# Mutating a nanobody against a ChsH2 OB-fold domain protein

The target was a ChsH2 C-terminal OB-fold domain-containing protein from unclassified Peptococcaceae.

Target sequence: MECGKKTVPLREELWTASGDQAGLIGSGCTLCGEIFFPKKKSAFCPHCQHEGLQDATLGSRGRITTFTMVHQQPAGGFYKGPVPYAYGVVQLPDGVNVETLFTGCRPDEIRTGLEARLAIEKLYEEDDGTEVLTYKFVPTV

The site combined strand residues, including Tyr85, Tyr87 and Glu99, with loops around Arg11 and from His71 to Tyr79. The binder was a 114-residue nanobody, numbered sequentially along its chain.

Starting sequence: QVQLQESGGGLVQAGGSLRLSCAASGSSISLSWVGWYRQAPGKQREFVAISFLIPEKYAGSVKGRFTISRDNAKNTVYLQMNSLEPEDTAVYYCNVQKGDDEYWGQGTQVTVSA

Predicted structure:
Amino acid sequence: MECGKKTVPLREELWTASGDQAGLIGSGCTLCGEIFFPKKKSAFCPHCQHEGLQDATLGSRGRITTFTMVHQQPAGGFYKGPVPYAYGVVQLPDGVNVETLFTGCRPDEIRTGLEARLAIEKLYEEDDGTEVLTYKFVPTV
Amino acid sequence: QVQLQESGGGLVQAGGSLRLSCAASGSSISLSWVGWYRQAPGKQREFVAISFLIPEKYAGSVKGRFTISRDNAKNTVYLQMNSLEPEDTAVYYCNVQKGDDEYWGQGTQVTVSA
């Protein structure tokens, strides 16, 4: 009998499928140079309307520009980690802002300006035990 | 201090489609959990769909038929409902959780006739 847990990403094409070297997948416009996360399905740039939006691999490190501490589990049941928890924005060197959960530290250690690195972690489990993974960022504290 | 106003409900035949909108005012819905819930007569309010940042999750009964989306520039959350069934008849509520604060709309009626 197989006893291992199945894991799936929250959504396809959010990050590269490389263990320690994972990076987020976004889109970049070949004309105006704007970068977007997550990857857009359309080839048309949301900023300049040029039909030249292409996949871009984004970095795995950035800086925390804002965060919020939350003391209650959100409705809907898909975040089942501890409370309090934090979420906010990490700005990558590409200039793109990534909205993310924070992990790997106590929430009271988070402050704006800290560097943070990408991590892939469980967000929730389905009723059949399947683990659903998402991107998060780990502040350097 | 977020106020939510739903619209787009109504009467539709089975197999039809509706698009619900939830206009937010008072604060941005960026960095917020946004979701849709529904309540049929005589039942408890139930989860339909939620989106946080990127993640999206759907109730099993609507997966593949409903799509949550948002337009942060318009400060609006949407629910596209396709292949509607009479069992989808309910009042649909928009929900936004920003930090520890939670906001609900007044609801919009969706009625799916056989």

All structures and binding effects here were computed predictions, not experimental findings. Each candidate was built from and compared with the current lead, initially the starting nanobody.

## Candidate 1

Pro55 to Lys, Gln97 to Arg and Glu102 to Asp were combined. Pro55 had rested against target Leu10, Phe78 and Leu123, Gln97 had hydrogen-bonded to target Ala75's backbone, and Glu102 had grazed that alanine. The candidate showed a large predicted loss of affinity and no reliable binding position. A charge among hydrophobic residues may have been costly, although no mutation was isolated.

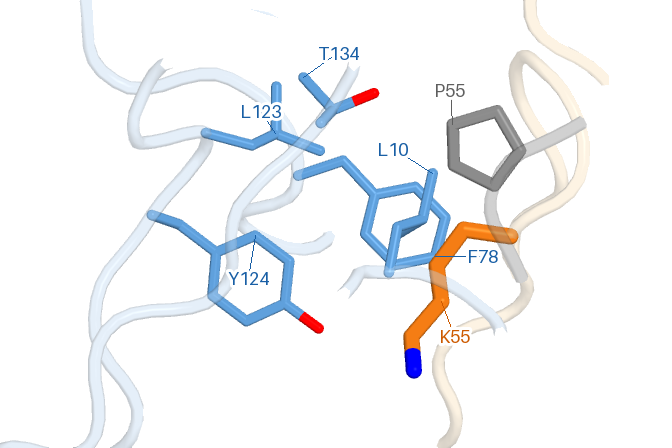
Pro55 to Lys, with the old side chain gray, the new one orange and target residues, including Leu10, Phe78 and Leu123, blue. Throughout, dashed lines are the polar contacts of just the one model drawn; only those that persist from model to model count as bonds in the text.

## Candidate 2

Gly99 to Lys replaced a CDR3 residue whose backbone hydrogen-bonded to target Tyr87. The result was likely a poorer binder than the current lead. Its placement was uncertain, but glycine's small size and flexibility may have enabled that close backbone approach.

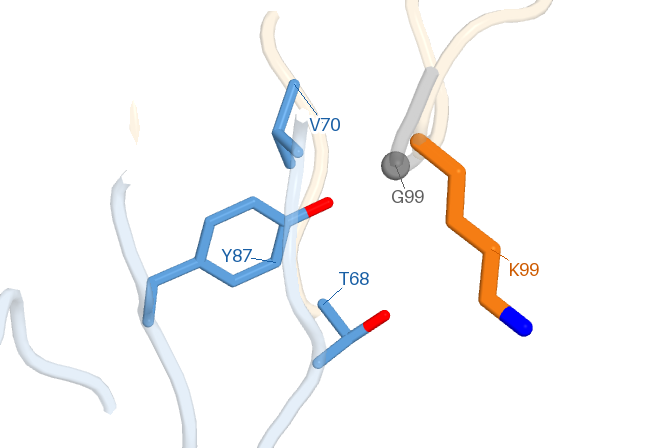
Gly99 to Lys near target Thr68, Val70 and Tyr87.

## Candidate 3

This candidate carried Leu53 to Met, Gly99 to Met and Asp100 to Ser. Besides Gly99's bond, these positions had supplied Leu53's contacts with target Glu99 and Thr100, and Asp100's hydrogen bonds to target His71 and Gln72. The complex was predicted to be much less stable, and no dependable arrangement emerged. Disturbing neighboring hydrogen-bonding residues in CDR3 was one plausible cause.

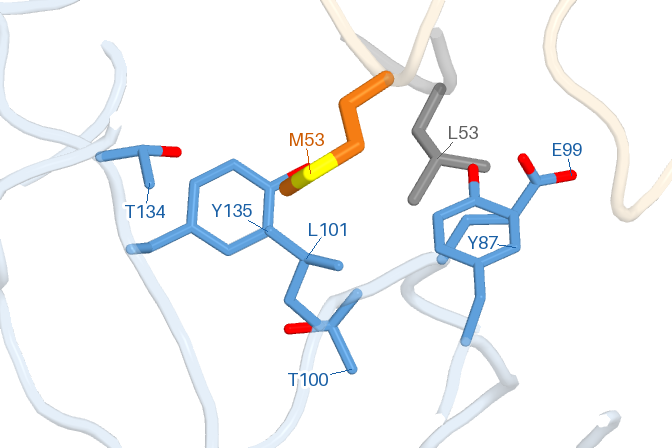
Leu53 to Met near target Glu99, Thr100 and Leu101.

## Candidate 4

Leu31 to Phe altered a CDR1 residue that lay against target Tyr87, Gly88, Val89 and Glu99 and hydrogen-bonded to Tyr87 through its backbone. The mutation was predicted to be strongly affinity-reducing. The binder could not be placed with confidence, perhaps because a rigid ring was too bulky for leucine's space.

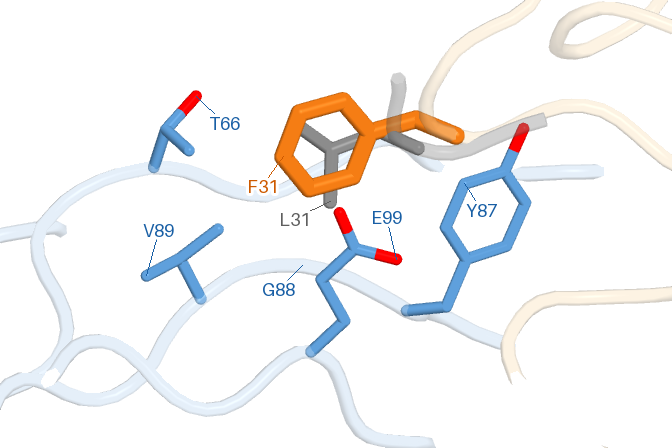
Leu31 to Phe near target Tyr87, Gly88, Val89 and Glu99.

## Candidate 5

Leu53 to Val shortened a CDR2 side chain touching target Glu99 and Thr100. Predicted affinity came out about even, so the current lead stayed. Valine still reached Glu99, while binder Phe52 picked up the Thr100 contact, possibly compensating for the shorter side chain.

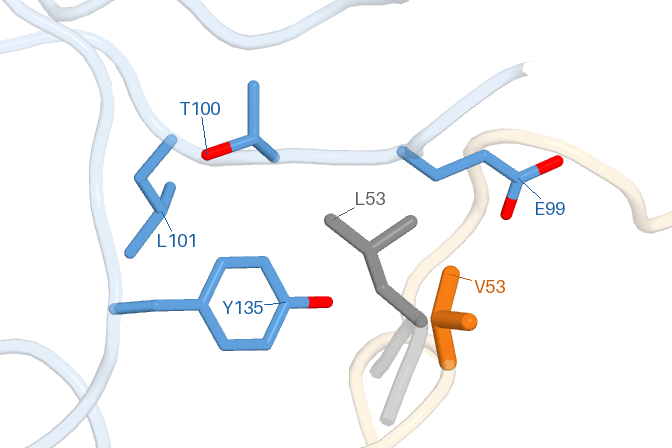
Leu53 to Val near target Glu99 and Thr100.

## Candidate 6

Leu31 to Lys was paired with Phe52 to Leu. Both original residues had touched target Tyr87, with Leu31 also against Val89 and Phe52 against Leu101 of the target. According to the prediction, the pair made the binder far worse at holding the target. No trustworthy complex emerged; adding a charge and removing a ring could each have spoiled this largely hydrophobic contact.

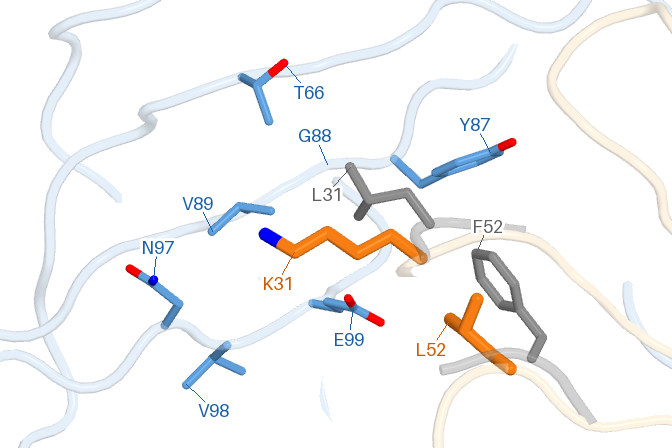
Leu31 to Lys and Phe52 to Leu, overlaid on the earlier design's pose, near target Tyr87, Val89 and Glu99.

## Candidate 7

Pro55 to Phe changed the CDR2 residue facing target Leu10, Phe78 and Leu123. The candidate showed a gain in predicted affinity and became the current lead. Phenylalanine kept those partners and added target Tyr124, while binder Ile54 exchanged target Phe37 for Leu10. A larger nonpolar side chain probably covered this hydrophobic patch more fully.

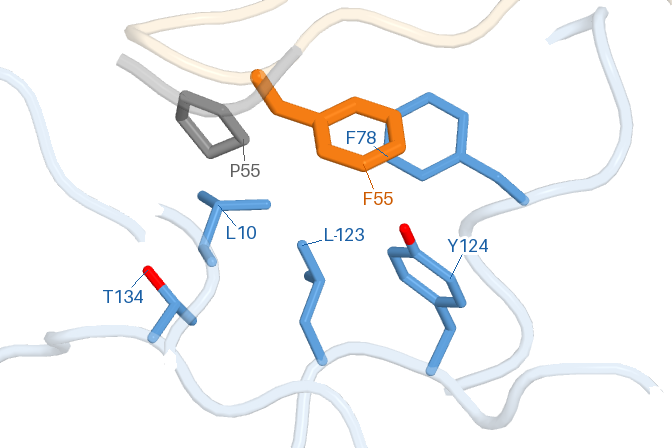
Pro55 to Phe near target Leu10, Phe78, Leu123 and Tyr124.

## Candidate 8

Asp100 to Tyr replaced a residue that touched target Val70 and hydrogen-bonded to the His71 side chain and the His71 and Gln72 backbone. The result was likely a much poorer binder. Its position was unresolved, but a bulky ring probably could not reproduce the bonds of a compact carboxylate.

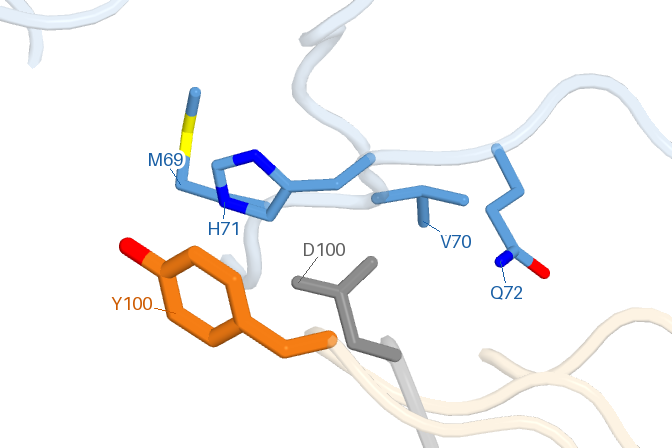
Asp100 to Tyr near target Val70, His71 and Gln72.

## Candidate 9

Phe52 to Gln, Leu53 to Ile and Ile54 to Val altered consecutive CDR2 residues. On the target, Phe52 had touched Tyr87 and Leu101; Leu53, Glu99 and Thr100; and Ile54, Leu10, Leu14, Pro38 and Tyr135. The modelled complex was far less stable. Gln52 lost target Leu101, Ile53 lost Thr100, and Val54 traded Leu10 for Arg11. The backbone bonds from binder Leu31 and Gly99 to target Tyr87 also vanished, suggesting that the damage spread beyond CDR2.

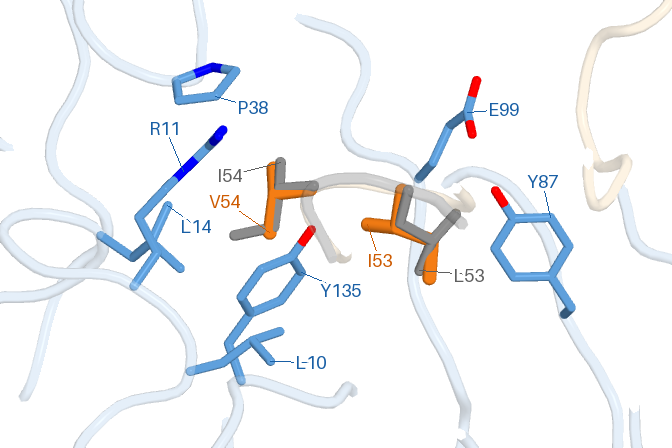
Ile54 to Val and Leu53 to Ile near target Leu14, Pro38, Glu99 and Tyr135.

## Candidate 10

Ser30 to Arg, Ile54 to Leu and Phe55 to Met came together. Ser30 had made no steady contact, Ile54 had sat among target Leu10, Leu14, Pro38 and Tyr135, and Phe55 had covered the patch around target Leu123. The set was predicted to be affinity-enhancing and became the current lead.

Arg30 brushed target Glu99, Met55 kept phenylalanine's partners, and Leu54 exchanged target Leu10 for Arg11, adding a backbone hydrogen bond there. Binder Leu53 and Lys57 reached target Leu101 and Tyr124 respectively, although Gln97 lost target Ala75. A better-seated CDR2 may have explained the gain, but no single mutation could be credited.

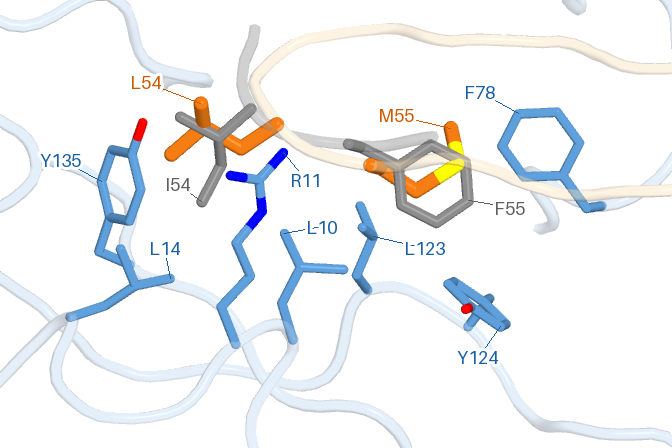
Ile54 to Leu and Phe55 to Met near target Arg11, Leu14, Phe78 and Leu123.

## Candidate 11

Leu53 to Asn and Leu54 to Arg accompanied Gly99 to Glu. Leu53 had lain along target Glu99 to Leu101, Leu54 had touched target Arg11, Leu14, Pro38 and Tyr135, and Gly99 had bonded to target Tyr87. Predicted affinity came out far behind, without a credible binding position. Polar replacements for the leucines, including a positive charge beside target Arg11, may have compounded the loss of glycine.

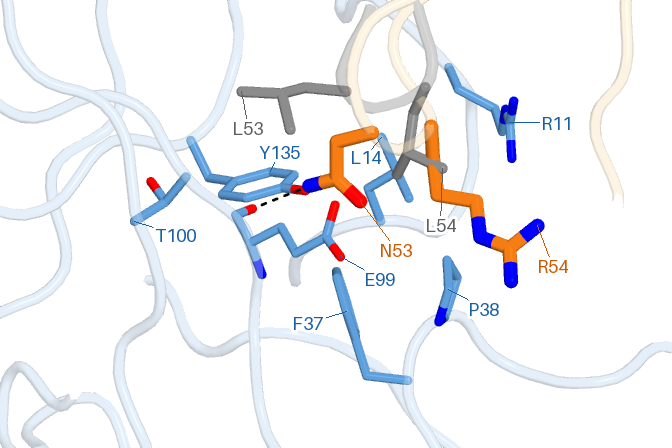
Leu54 to Arg and Leu53 to Asn near target Arg11, Leu14, Glu99 and Tyr135.

## Candidate 12

Leu54 to Gln and Gly99 to Phe changed residues whose backbones bonded to target Arg11 and Tyr87 respectively. The prediction made this binder much worse at holding the target. Gln54 still hydrogen-bonded to Arg11 but placed an amide among target Leu14, Pro38 and Tyr135. Phe99 touched target Thr68 and Tyr87 without the backbone bond. Either change could have outweighed the new contacts, which included Gln97's restored bond to target Ala75.

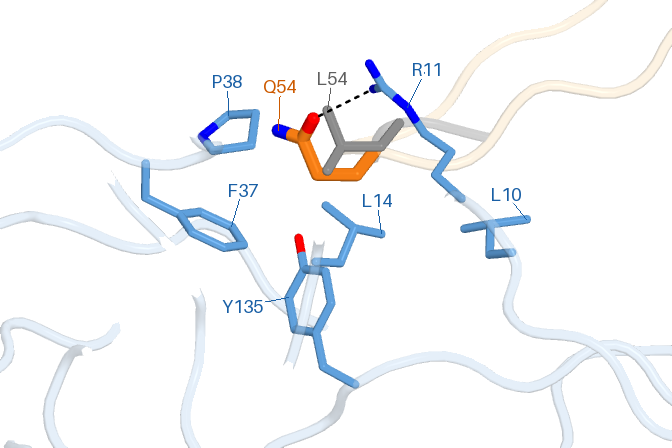
Leu54 to Gln near target Arg11, Leu14, Pro38 and Tyr135.

## Candidate 13

Lys57 to Phe was combined with Lys98 to Leu. Lys57 had touched target Phe78 and Tyr124 and formed a salt bridge with Glu126, whereas Lys98 had only skimmed target Tyr87. The candidate showed a loss of predicted affinity. Phe57 retained only Tyr124, Leu98 remained peripheral, and binder Leu31 lost target Gly88. Removing the charge pair may have contributed.

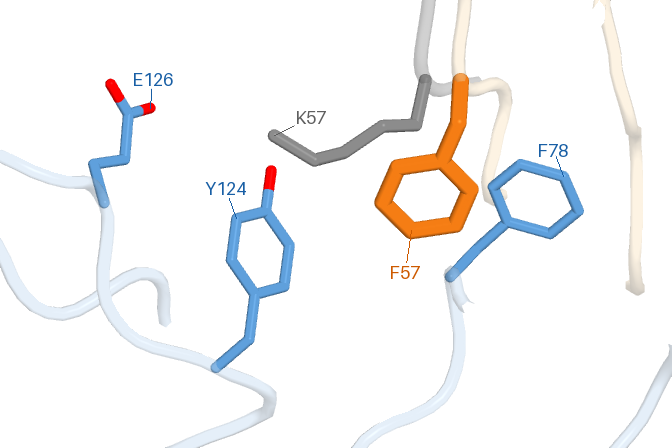
Lys57 to Phe near target Phe78, Tyr124 and Glu126.

## Candidate 14

Trp33 to Pro was paired with Gly99 to Glu. Trp33 had nestled against target Pro74, Phe78 and Tyr79 and hydrogen-bonded to Tyr85, while Gly99 had bonded to target Tyr87. This was likely a far poorer binder. Pro33 kept only Pro74, and binder Leu31 and Glu99 both lacked the backbone bonds to Tyr87. Binder Phe52 reached target Phe78 and Tyr85, but apparently could not offset these losses.

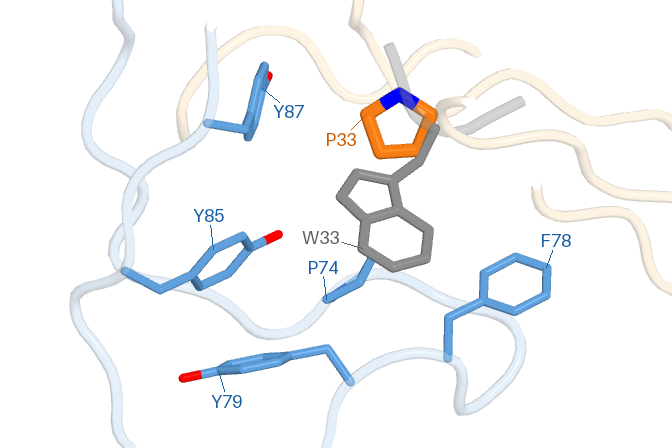
Trp33 to Pro near target Pro74, Phe78, Tyr79 and Tyr85.

## Candidate 15

Arg30 to Val and Phe52 to Val replaced a residue grazing target Glu99 and a ring touching target Tyr87 and Leu101. The complex was predicted to be much less stable. Val30 and binder Asn72 contacted Glu99, but Val52 traded Leu101 for target Phe78, and binder Gly99 lost its Tyr87 bond. As in candidate 9, removing the ring may have unsettled the neighboring backbone contacts.

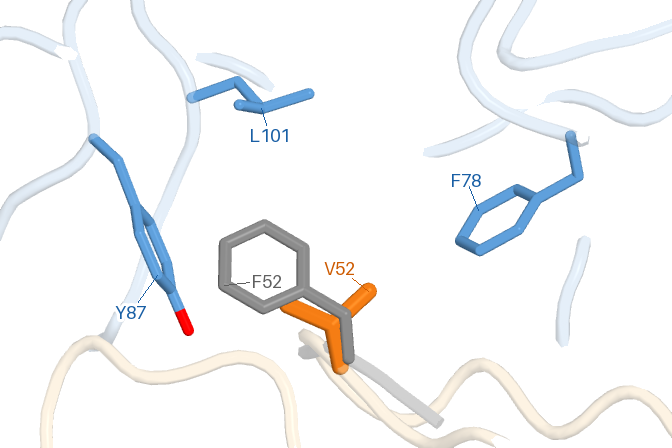
Phe52 to Val near target Phe78, Tyr87 and Leu101.

## Candidate 16

Val34 to Leu accompanied Gln97 to Leu. Val34 had made no steady target contact, and Gln97, now without its Ala75 bond, had rested against target Pro74. The pair was predicted to be affinity-enhancing and was carried forward. Leu97 touched target Gln72 as well as Pro74, and binder Asp100 gained a backbone bond to Gln72, although Lys57 lost its salt bridge. Leucine may have suited the nonpolar proline ring, but an indirect effect of Leu34, still out of contact, remained possible.

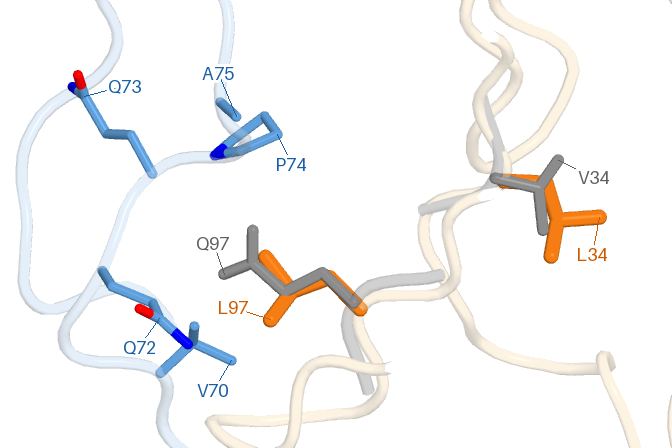
Gln97 to Leu and Val34 to Leu, with target Gln72, Pro74 and Ala75.

## The final design

Candidate 16 was the best overall, predicted to bind far better than the start. It carried Ser30 to Arg, Val34 to Leu, Ile54 to Leu, Pro55 to Met and Gln97 to Leu. In its confidently modelled interface, Arg30 formed a salt bridge with target Glu99.

Final sequence: QVQLQESGGGLVQAGGSLRLSCAASGSSIRLSWLGWYRQAPGKQREFVAISFLLMEKYAGSVKGRFTISRDNAKNTVYLQMNSLEPEDTAVYYCNVLKGDDEYWGQGTQVTVSA

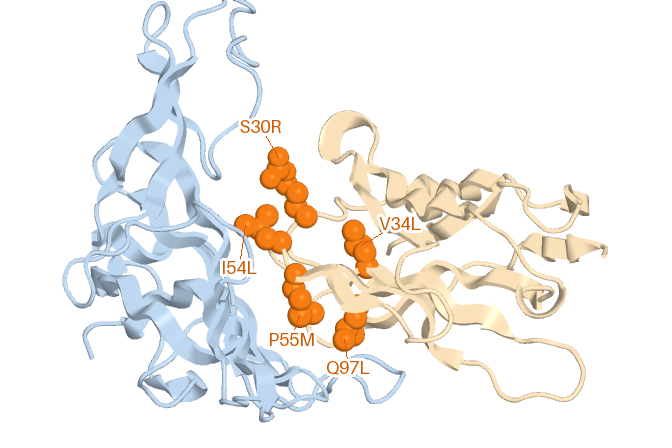
The final complex, with the target pale blue, the binder pale orange and side chains differing from the start as orange spheres.

## What the target favored

The predictions favored keeping binder Leu31 and Gly99, whose backbones bonded to target Tyr87, and a compact Asp100 beside target His71 and Gln72. They also favored aromatic Trp33 and Phe52, although these were only ever replaced alongside other residues.

Gains in predicted affinity came with nonpolar side chains: Phe or Met at binder position 55 against target Leu10, Leu123 and Tyr124, Leu54 against target Leu14, Pro38 and Tyr135, and Leu97 against target Pro74. Only Phe55 was tested alone. Position 53 tolerated valine, while Arg30 and Glu56 of the binder complemented the charges of target Glu99 and Arg11.

The predictions argued against any tested replacement of binder Gly99, bulky rings at 31 or 100 and, less conclusively, polar side chains at 54 or 55 and the loss of Lys57.